# Designing a minibinder for an anti-sigma factor antagonist

The target is an anti-sigma factor antagonist from Actinomycetes, possibly a single domain of it.

Target sequence: MTLDTRTTVRARTATITLTGDVDAASASVLDEAIAAAAVSSPRRLVLDLNAVDYLSSAGLRCLVFAHQRLGRGVEIVLAGAHPDVAETVRLAGFDRVATIEDQVGG

Starting binder: SEEEERLLSAIAAFSLALDEKIERAKNKEEFIEKVKKNPDFFKEALKILEKAVKENKSDEEIKEIAEEIVKSFN

In silico complex, binder last:
């Protein structure tokens, strides 16, 4: 299990760059990164998924909990998701509560 | 919508149930890899949960469905 995170905050956008797999063993790393990023009270939370090869049900749960905790006032953006990760996100209907982009914006 | 939020909650329940099974496994790393190598299991689980939500099953029924799906994975 290896998942590295790096967070940058610019204006009201917090961007978390993920590298590796989000599985049952690494999901807590993602949870903690989201909680830490939320401290800045962002209006937009970007998850850079370009270097993510796998997103498990535990990873999806992290996204669901992020949505529920942050509320409608914070836009969640999933950027650079590989095709199979994007398919999983859309199958879960998470694309209805978050934005899926091809590349990290901004 | 309420339906979208109910589906997301159902997925979280499924994920928690799967995590509990992983925590009980004799070799967690092997079990995690087995799940990763069987992506159709997760995709089929999502479709089953979506159907249950669209049929207006109760939250308790959906939790039971999620637990049964996890129990079926070998």
């Amino acid at each position: 299990m290896t998942l590295d995170t790096r967070t940058t905050v610019r204006a009201r956008t917090a961007t978390i760059t993920l590298t590796g797999d989000v599985d049952a063993a690494s999901a807590s790393v993602l949870d903690e990164a989201i909680a830490a990023a939320a401290v800045s009270s962002p209006r937009r939370l970007v998850l850079d998924l370009n270097a993510v090869d796998y997103l498990s049900s535990a990873g999806l749960r992290c996204l669901v909990f992020a949505h529920q905790r942050l509320g409608r006032g914070v836009e969640i953006v999933l950027a650079g998701a590989h095709p199979d990760v994007a398919e999983t996100v859309r199958l879960a209907g998470f694309d209805r509560v978050a934005t899926i982009e091809d590349q990290v914006g901004g | 919508s309420e339906e979208e939020e109910r589906l997301l909650s159902a997925i979280a329940a499924f994920s928690l149930a799967l995590d509990e099974k992983i925590e009980r496994a004799k070799n967690k790393e092997e079990f995690i890899e087995k799940v990763k190598k069987n992506p159709d299991f997760f995709k089929e689980a999502l479709k089953i949960l979506e159907k249950a939500v669209k049929e207006n099953k109760s939250d308790e029924e959906i939790k039971e469905i999620a637990e049964e799906i996890v129990k079926s994975f070998n």

Every structure and effect on binding described here is a model's prediction, presumably a reasonable guess, and none has been measured.

## Helix 1 beside target S57 and R61

The first design makes the swap L18I, at a binder leucine that only grazes target S57. The modelled interaction gets weaker. The isoleucine grazes the same serine, so the contacts do not explain the loss, and the starting binder remains the working design.

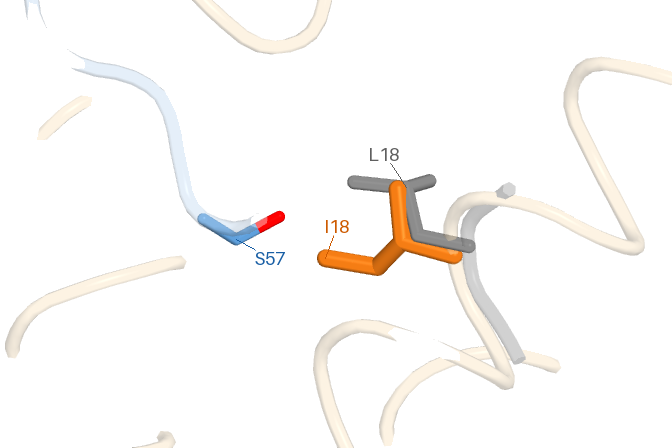
L18I beside target S57, with the old side chain in gray, the new one in orange and target residues in blue. The close-ups each come from a single predicted structure, whose polar contacts are dashed; the description keeps to bonds found in a majority of the models.

S15W replaces a serine that hydrogen-bonds to target R61 and the backbone of S57 and A58, while also resting against S57 and R61. By the model, this design is far less likely to bind. It has no reliable placement on the target, probably because tryptophan cannot fit where a small hydroxyl sits so close to the backbone.

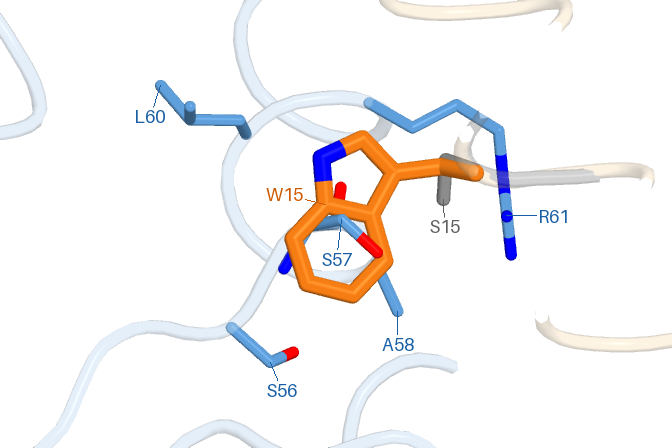
S15W laid onto the earlier design's pose, with target S56, S57, A58, L60 and R61.

Binder D19 forms a salt bridge with target R61, and the next design tries D19I. The modelled interaction weakens. The binder adopts a different pose, with I19 against target S57, L60, T88 and A92, which suggests that the salt bridge helps set the original orientation.

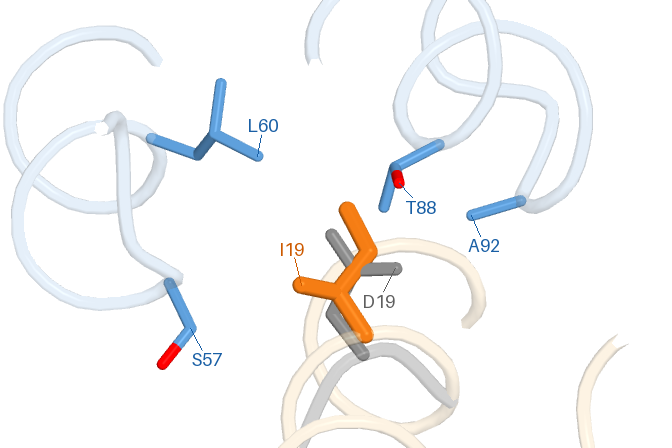
D19I with the old binder laid onto the new pose, near target S57, L60, T88 and A92.

S15D+K43E changes the same hydrogen-bonding serine along with a helix 3 lysine that pairs with target E87 and lies against L91. Binding becomes much less likely by the model, which finds no dependable pose. E43 could repel target E87 and D15 could crowd the target backbone, but the two effects cannot be separated.

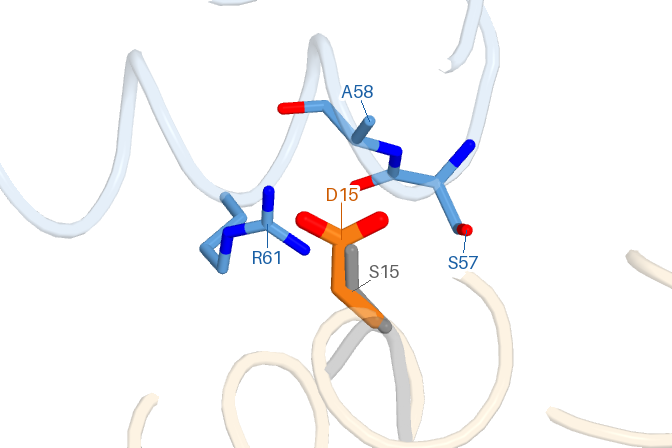
S15D laid onto the earlier design's pose, with target S57, A58 and R61.

## The first turns of helix 1

E5I takes away a glutamate that hydrogen-bonds to target H67. The result is a weaker modelled interaction. I5 keeps no consistent contact with the target, so the swap appears to give up a polar bond for nothing in return.

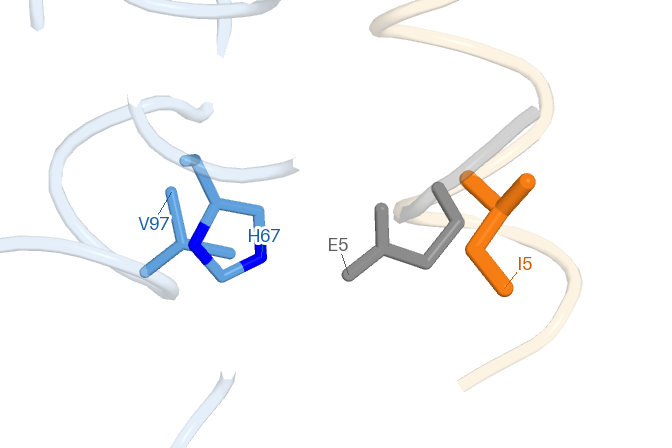
E5I near target H67 and V97.

In the next design, L7F replaces a leucine that just brushes target A92. The modelled interaction gets stronger. F7 settles against A92, probably because the larger side chain closes a gap that leucine leaves. This becomes the working design.

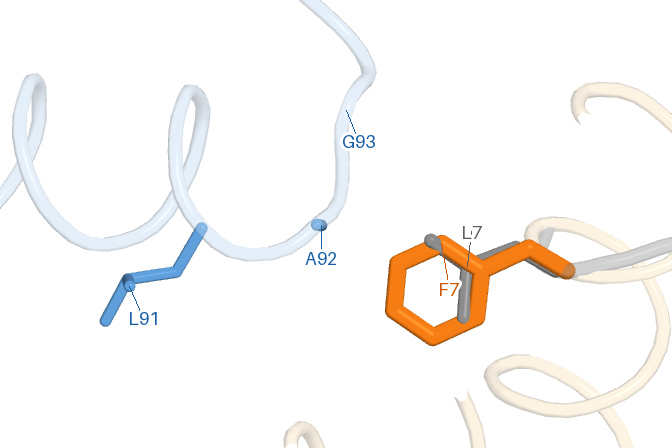
L7F with target L91, A92 and G93.

L8G+E29S alters a leucine nestled against target V64, F94 and V97, and a helix 2 glutamate that grazes target M1. The pair makes the binder far less likely to bind, by the model. G8 only skims V64, S29 still grazes M1, and hydrogen bonds from binder E5, S9 and the S15 backbone disappear. Lost hydrophobic packing and glycine's poor helix-forming ability are plausible causes, though neither swap is tested alone.

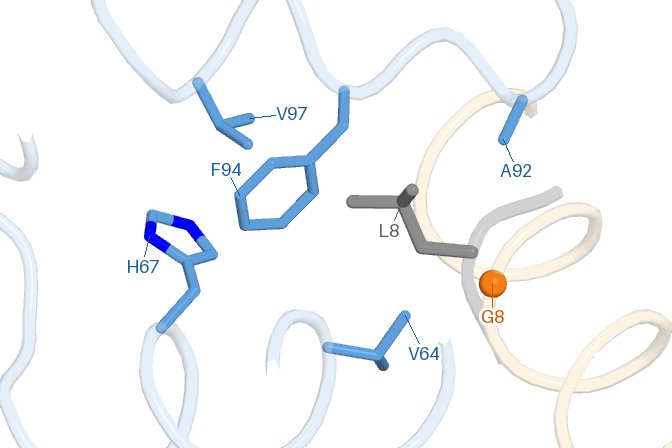
L8G with target V64, H67, A92, F94 and V97.

## Helix 1 against target V64 and F65

Binder A12 rests on target R61 and F65. With A12V, the model rates binding as more likely. Valine keeps both contacts and adds V64, apparently filling spare room on a largely nonpolar surface. Elsewhere, binder K36, K43 and L46 gain contacts, while L8 loses target F94 and S9 loses its hydrogen bond to target Q68. A12V joins L7F in the working design.

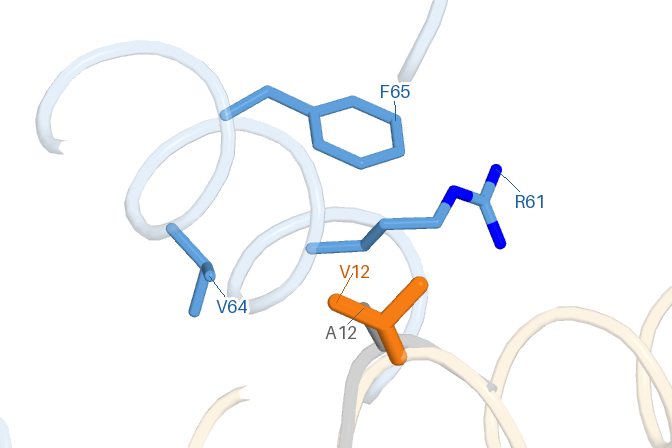
A12V with target R61, V64 and F65.

V12Q then replaces that valine, which touches target R61, V64 and F65. The modelled interaction gets much weaker. Glutamine keeps R61 and V64 and hydrogen-bonds to Q68, but loses F65. The new bond seems a poor trade for a compact hydrophobic fit, and valine stays.

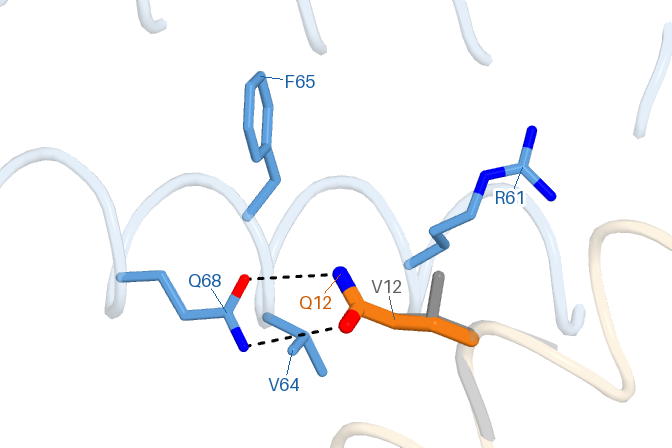
V12Q with target R61, V64, F65 and Q68.

## Helices 2 and 3

I32G+K43R changes an isoleucine lying on the target's D23, A24 and A25 loop, and the lysine that contacts target E87 and L91. By the model, the design is less likely to bind. R43 keeps the lysine's contacts and adds a salt bridge to target D84, but G32 loses hold of the loop, and binder K36 loses its bridge to target D23. Loosening at the loop may outweigh the extra charge pair, although neither swap is isolated.

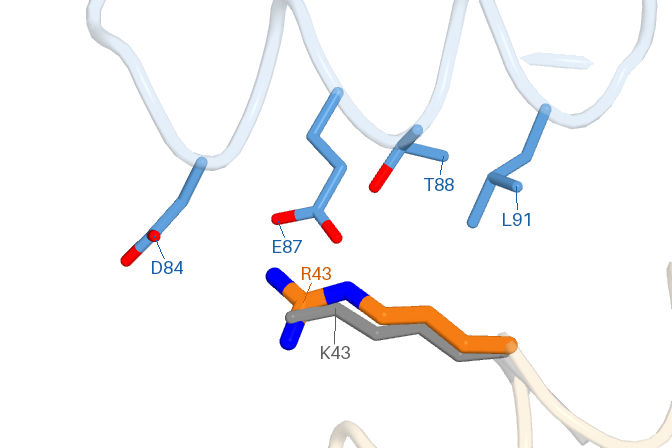
K43R with target D84, E87, T88 and L91.

L46F enlarges a leucine that sits on target L91 and A92. A large weakening of the modelled interaction follows. The ring also reaches target L60, and binder E50 gains a salt bridge to target R96, but binder F14 leaves target S57 and I32 leaves target D23 and A24. The extra bulk may tilt the binder, improving one side of the interface at the other's expense.

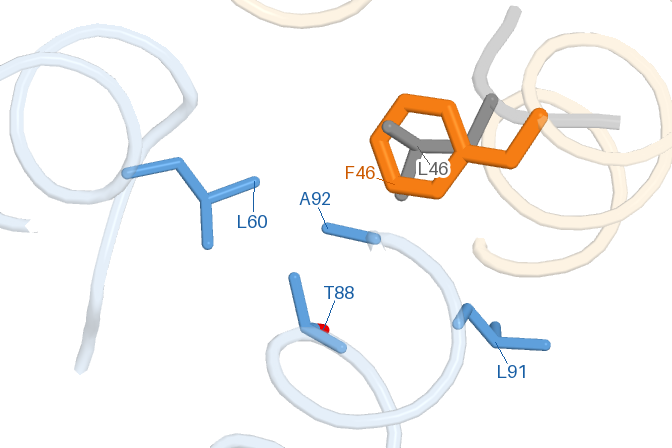
L46F with target L60, T88, L91 and A92.

## The patch around target V64 and V97

In the working design, binder L8 touches target V64 and V97. L8I leaves the binder much less likely to bind, by the model. I8 retains only V64, while binder E5 and S15 lose hydrogen bonds to target H67 and the A58 backbone. Isoleucine is just as hydrophobic but branches nearer the backbone, so shape and reach probably matter here.

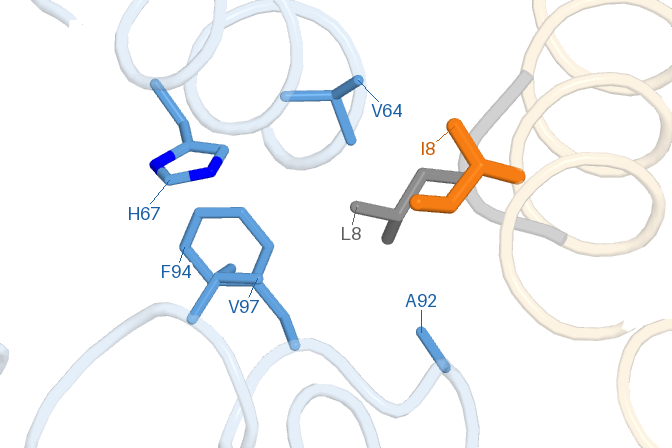
L8I with target V64, H67, A92, F94 and V97.

L8K+S15D replaces that leucine together with the serine bonded to target S57, A58 and R61. The modelled interaction is far weaker. K8 reaches target V64, F94 and V97, and D15 hydrogen-bonds to S57 and the A58 backbone and forms a salt bridge with R61. Binder E5 and L16, however, lose their contacts with target H67 and R61. Despite the new pairings, burying two charges may be costly, and either swap could be responsible.

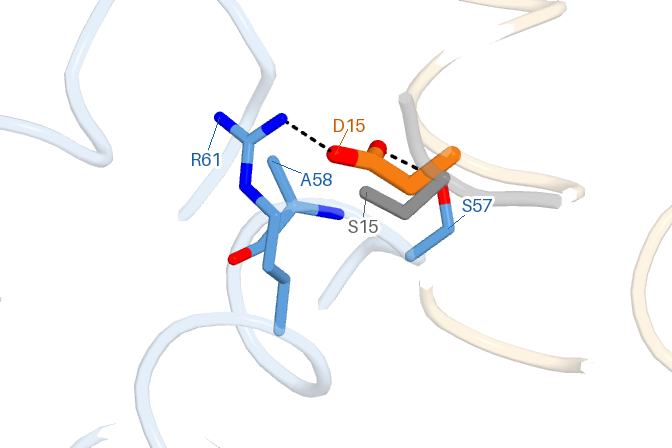
S15D with target S57, A58 and R61.

## Helix 2 and the target surface from L91 to V97

E33I changes a helix 2 glutamate that has no lasting contact with the target. The modelled interaction is essentially unchanged. Isoleucine finds no partner either, as expected for a position outside the interface, and the swap is not kept.

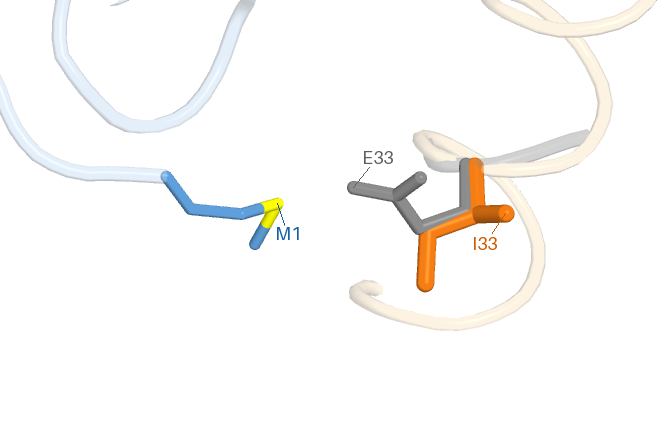
E33I with target M1.

F7R+L16M replaces the phenylalanine now lying on target L91 and A92, and a leucine resting on target R61. By the model, binding is about as likely as before. R7 hydrogen-bonds to the backbone of target L91 but sits near the like charge of R96, while M16 only brushes R61. Gains and losses may cancel, and position 7 may need reach more than an aromatic ring. The working design keeps F7 and L16.

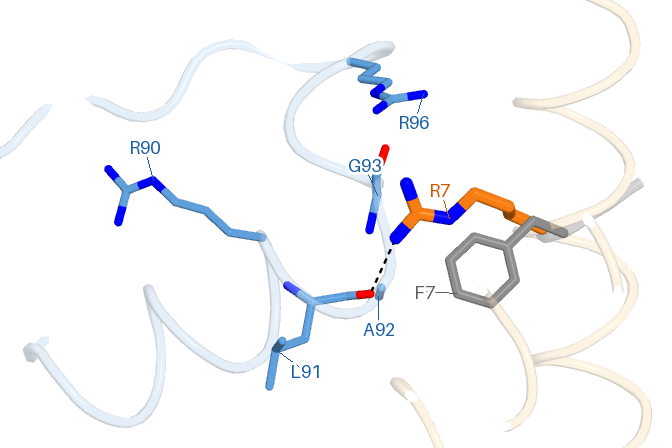
F7R with target R90, L91, A92, G93 and R96.

L8F+E33L combines a swap of the leucine on target V64 and V97 with another at the glutamate that lacks a partner. The modelled interaction strengthens. F8 spreads across target V64, H67, G93, F94 and V97, L33 makes no stable contact, and binder K36 loses its salt bridge to target D23. The ring's broader coverage is the likelier explanation, given the neutral E33I result, but L8F is never tested alone. Both swaps enter the working design.

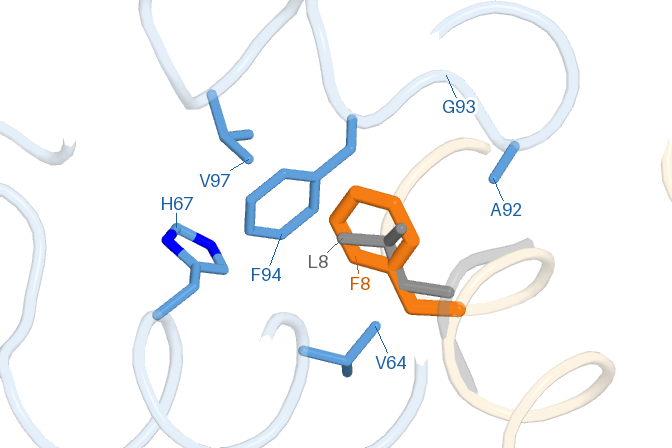
L8F with target V64, H67, A92, G93, F94 and V97.

K43F replaces the lysine that bridges to target E87 and lies along E87 and L91. This design is less likely to bind, by the model. F43 touches target T88 and L91 but cannot pair with E87, and binder E5 and L46 lose contacts with target R72 and A92. Nonpolar packing apparently does not make up for the missing charge, so lysine stays.

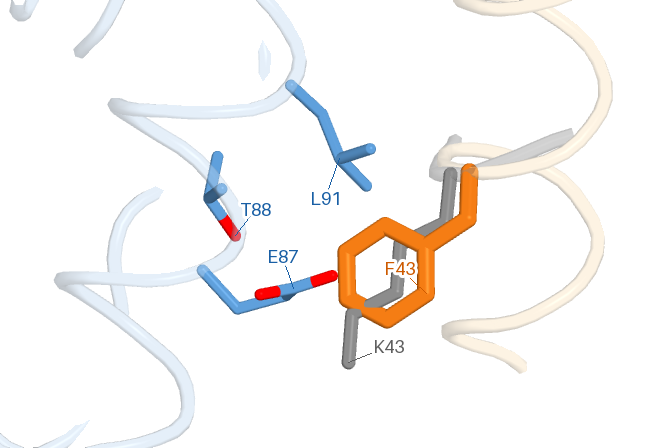
K43F with target E87, T88 and L91.

## The resulting complex

The best design overall carries L7F+L8F+A12V+E33L. Its modelled interaction is much stronger than that of the starting binder, and its interface is predicted with confidence.

Final binder: SEEEERFFSAIVAFSLALDEKIERAKNKEEFILKVKKNPDFFKEALKILEKAVKENKSDEEIKEIAEEIVKSFN

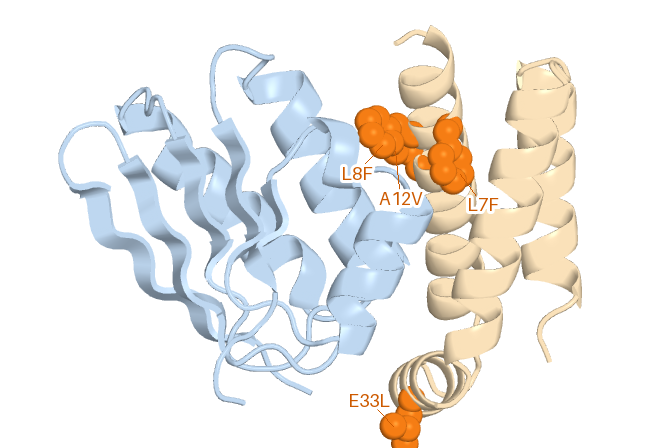
The whole final complex, with the target in pale blue, the binder in pale orange and the side chains that differ from the start as orange spheres.

## What this target wants from a binder

The predictions favor well-fitted hydrophobic side chains along helix 1. Position 8 does best with phenylalanine, long and broad enough to cover the patch around target V64, F94 and V97. Position 12 suits a compact valine against target V64 and F65, and position 7 a large side chain that reaches target A92. Binder I11, F42 and L46 complete the packing around target L60, T88, L91 and A92, while I32 covers the target's D23 loop.

The predictions also favor keeping the polar anchors: a small serine at 15 against the backbone of target S57 and A58, aspartate at 19 for target R61, glutamate at 5 for target H67, and a positive charge at 43 for target E87. In the final model, binder E4 and K36 add salt bridges to target R96 and D21. Position 33 appears to matter little.

By the model, the swaps to avoid are extra bulk at 15 or 46, isoleucine at 8 or 18, glutamine at 12, and hydrophobic replacements at 5, 19 or 43. Glycine at 8 or 32, lysine at 8, aspartate at 15 and glutamate at 43 are also suspect, though they appear only in paired swaps. An added contact does not guarantee a stronger predicted interaction, especially when contacts elsewhere are lost with it.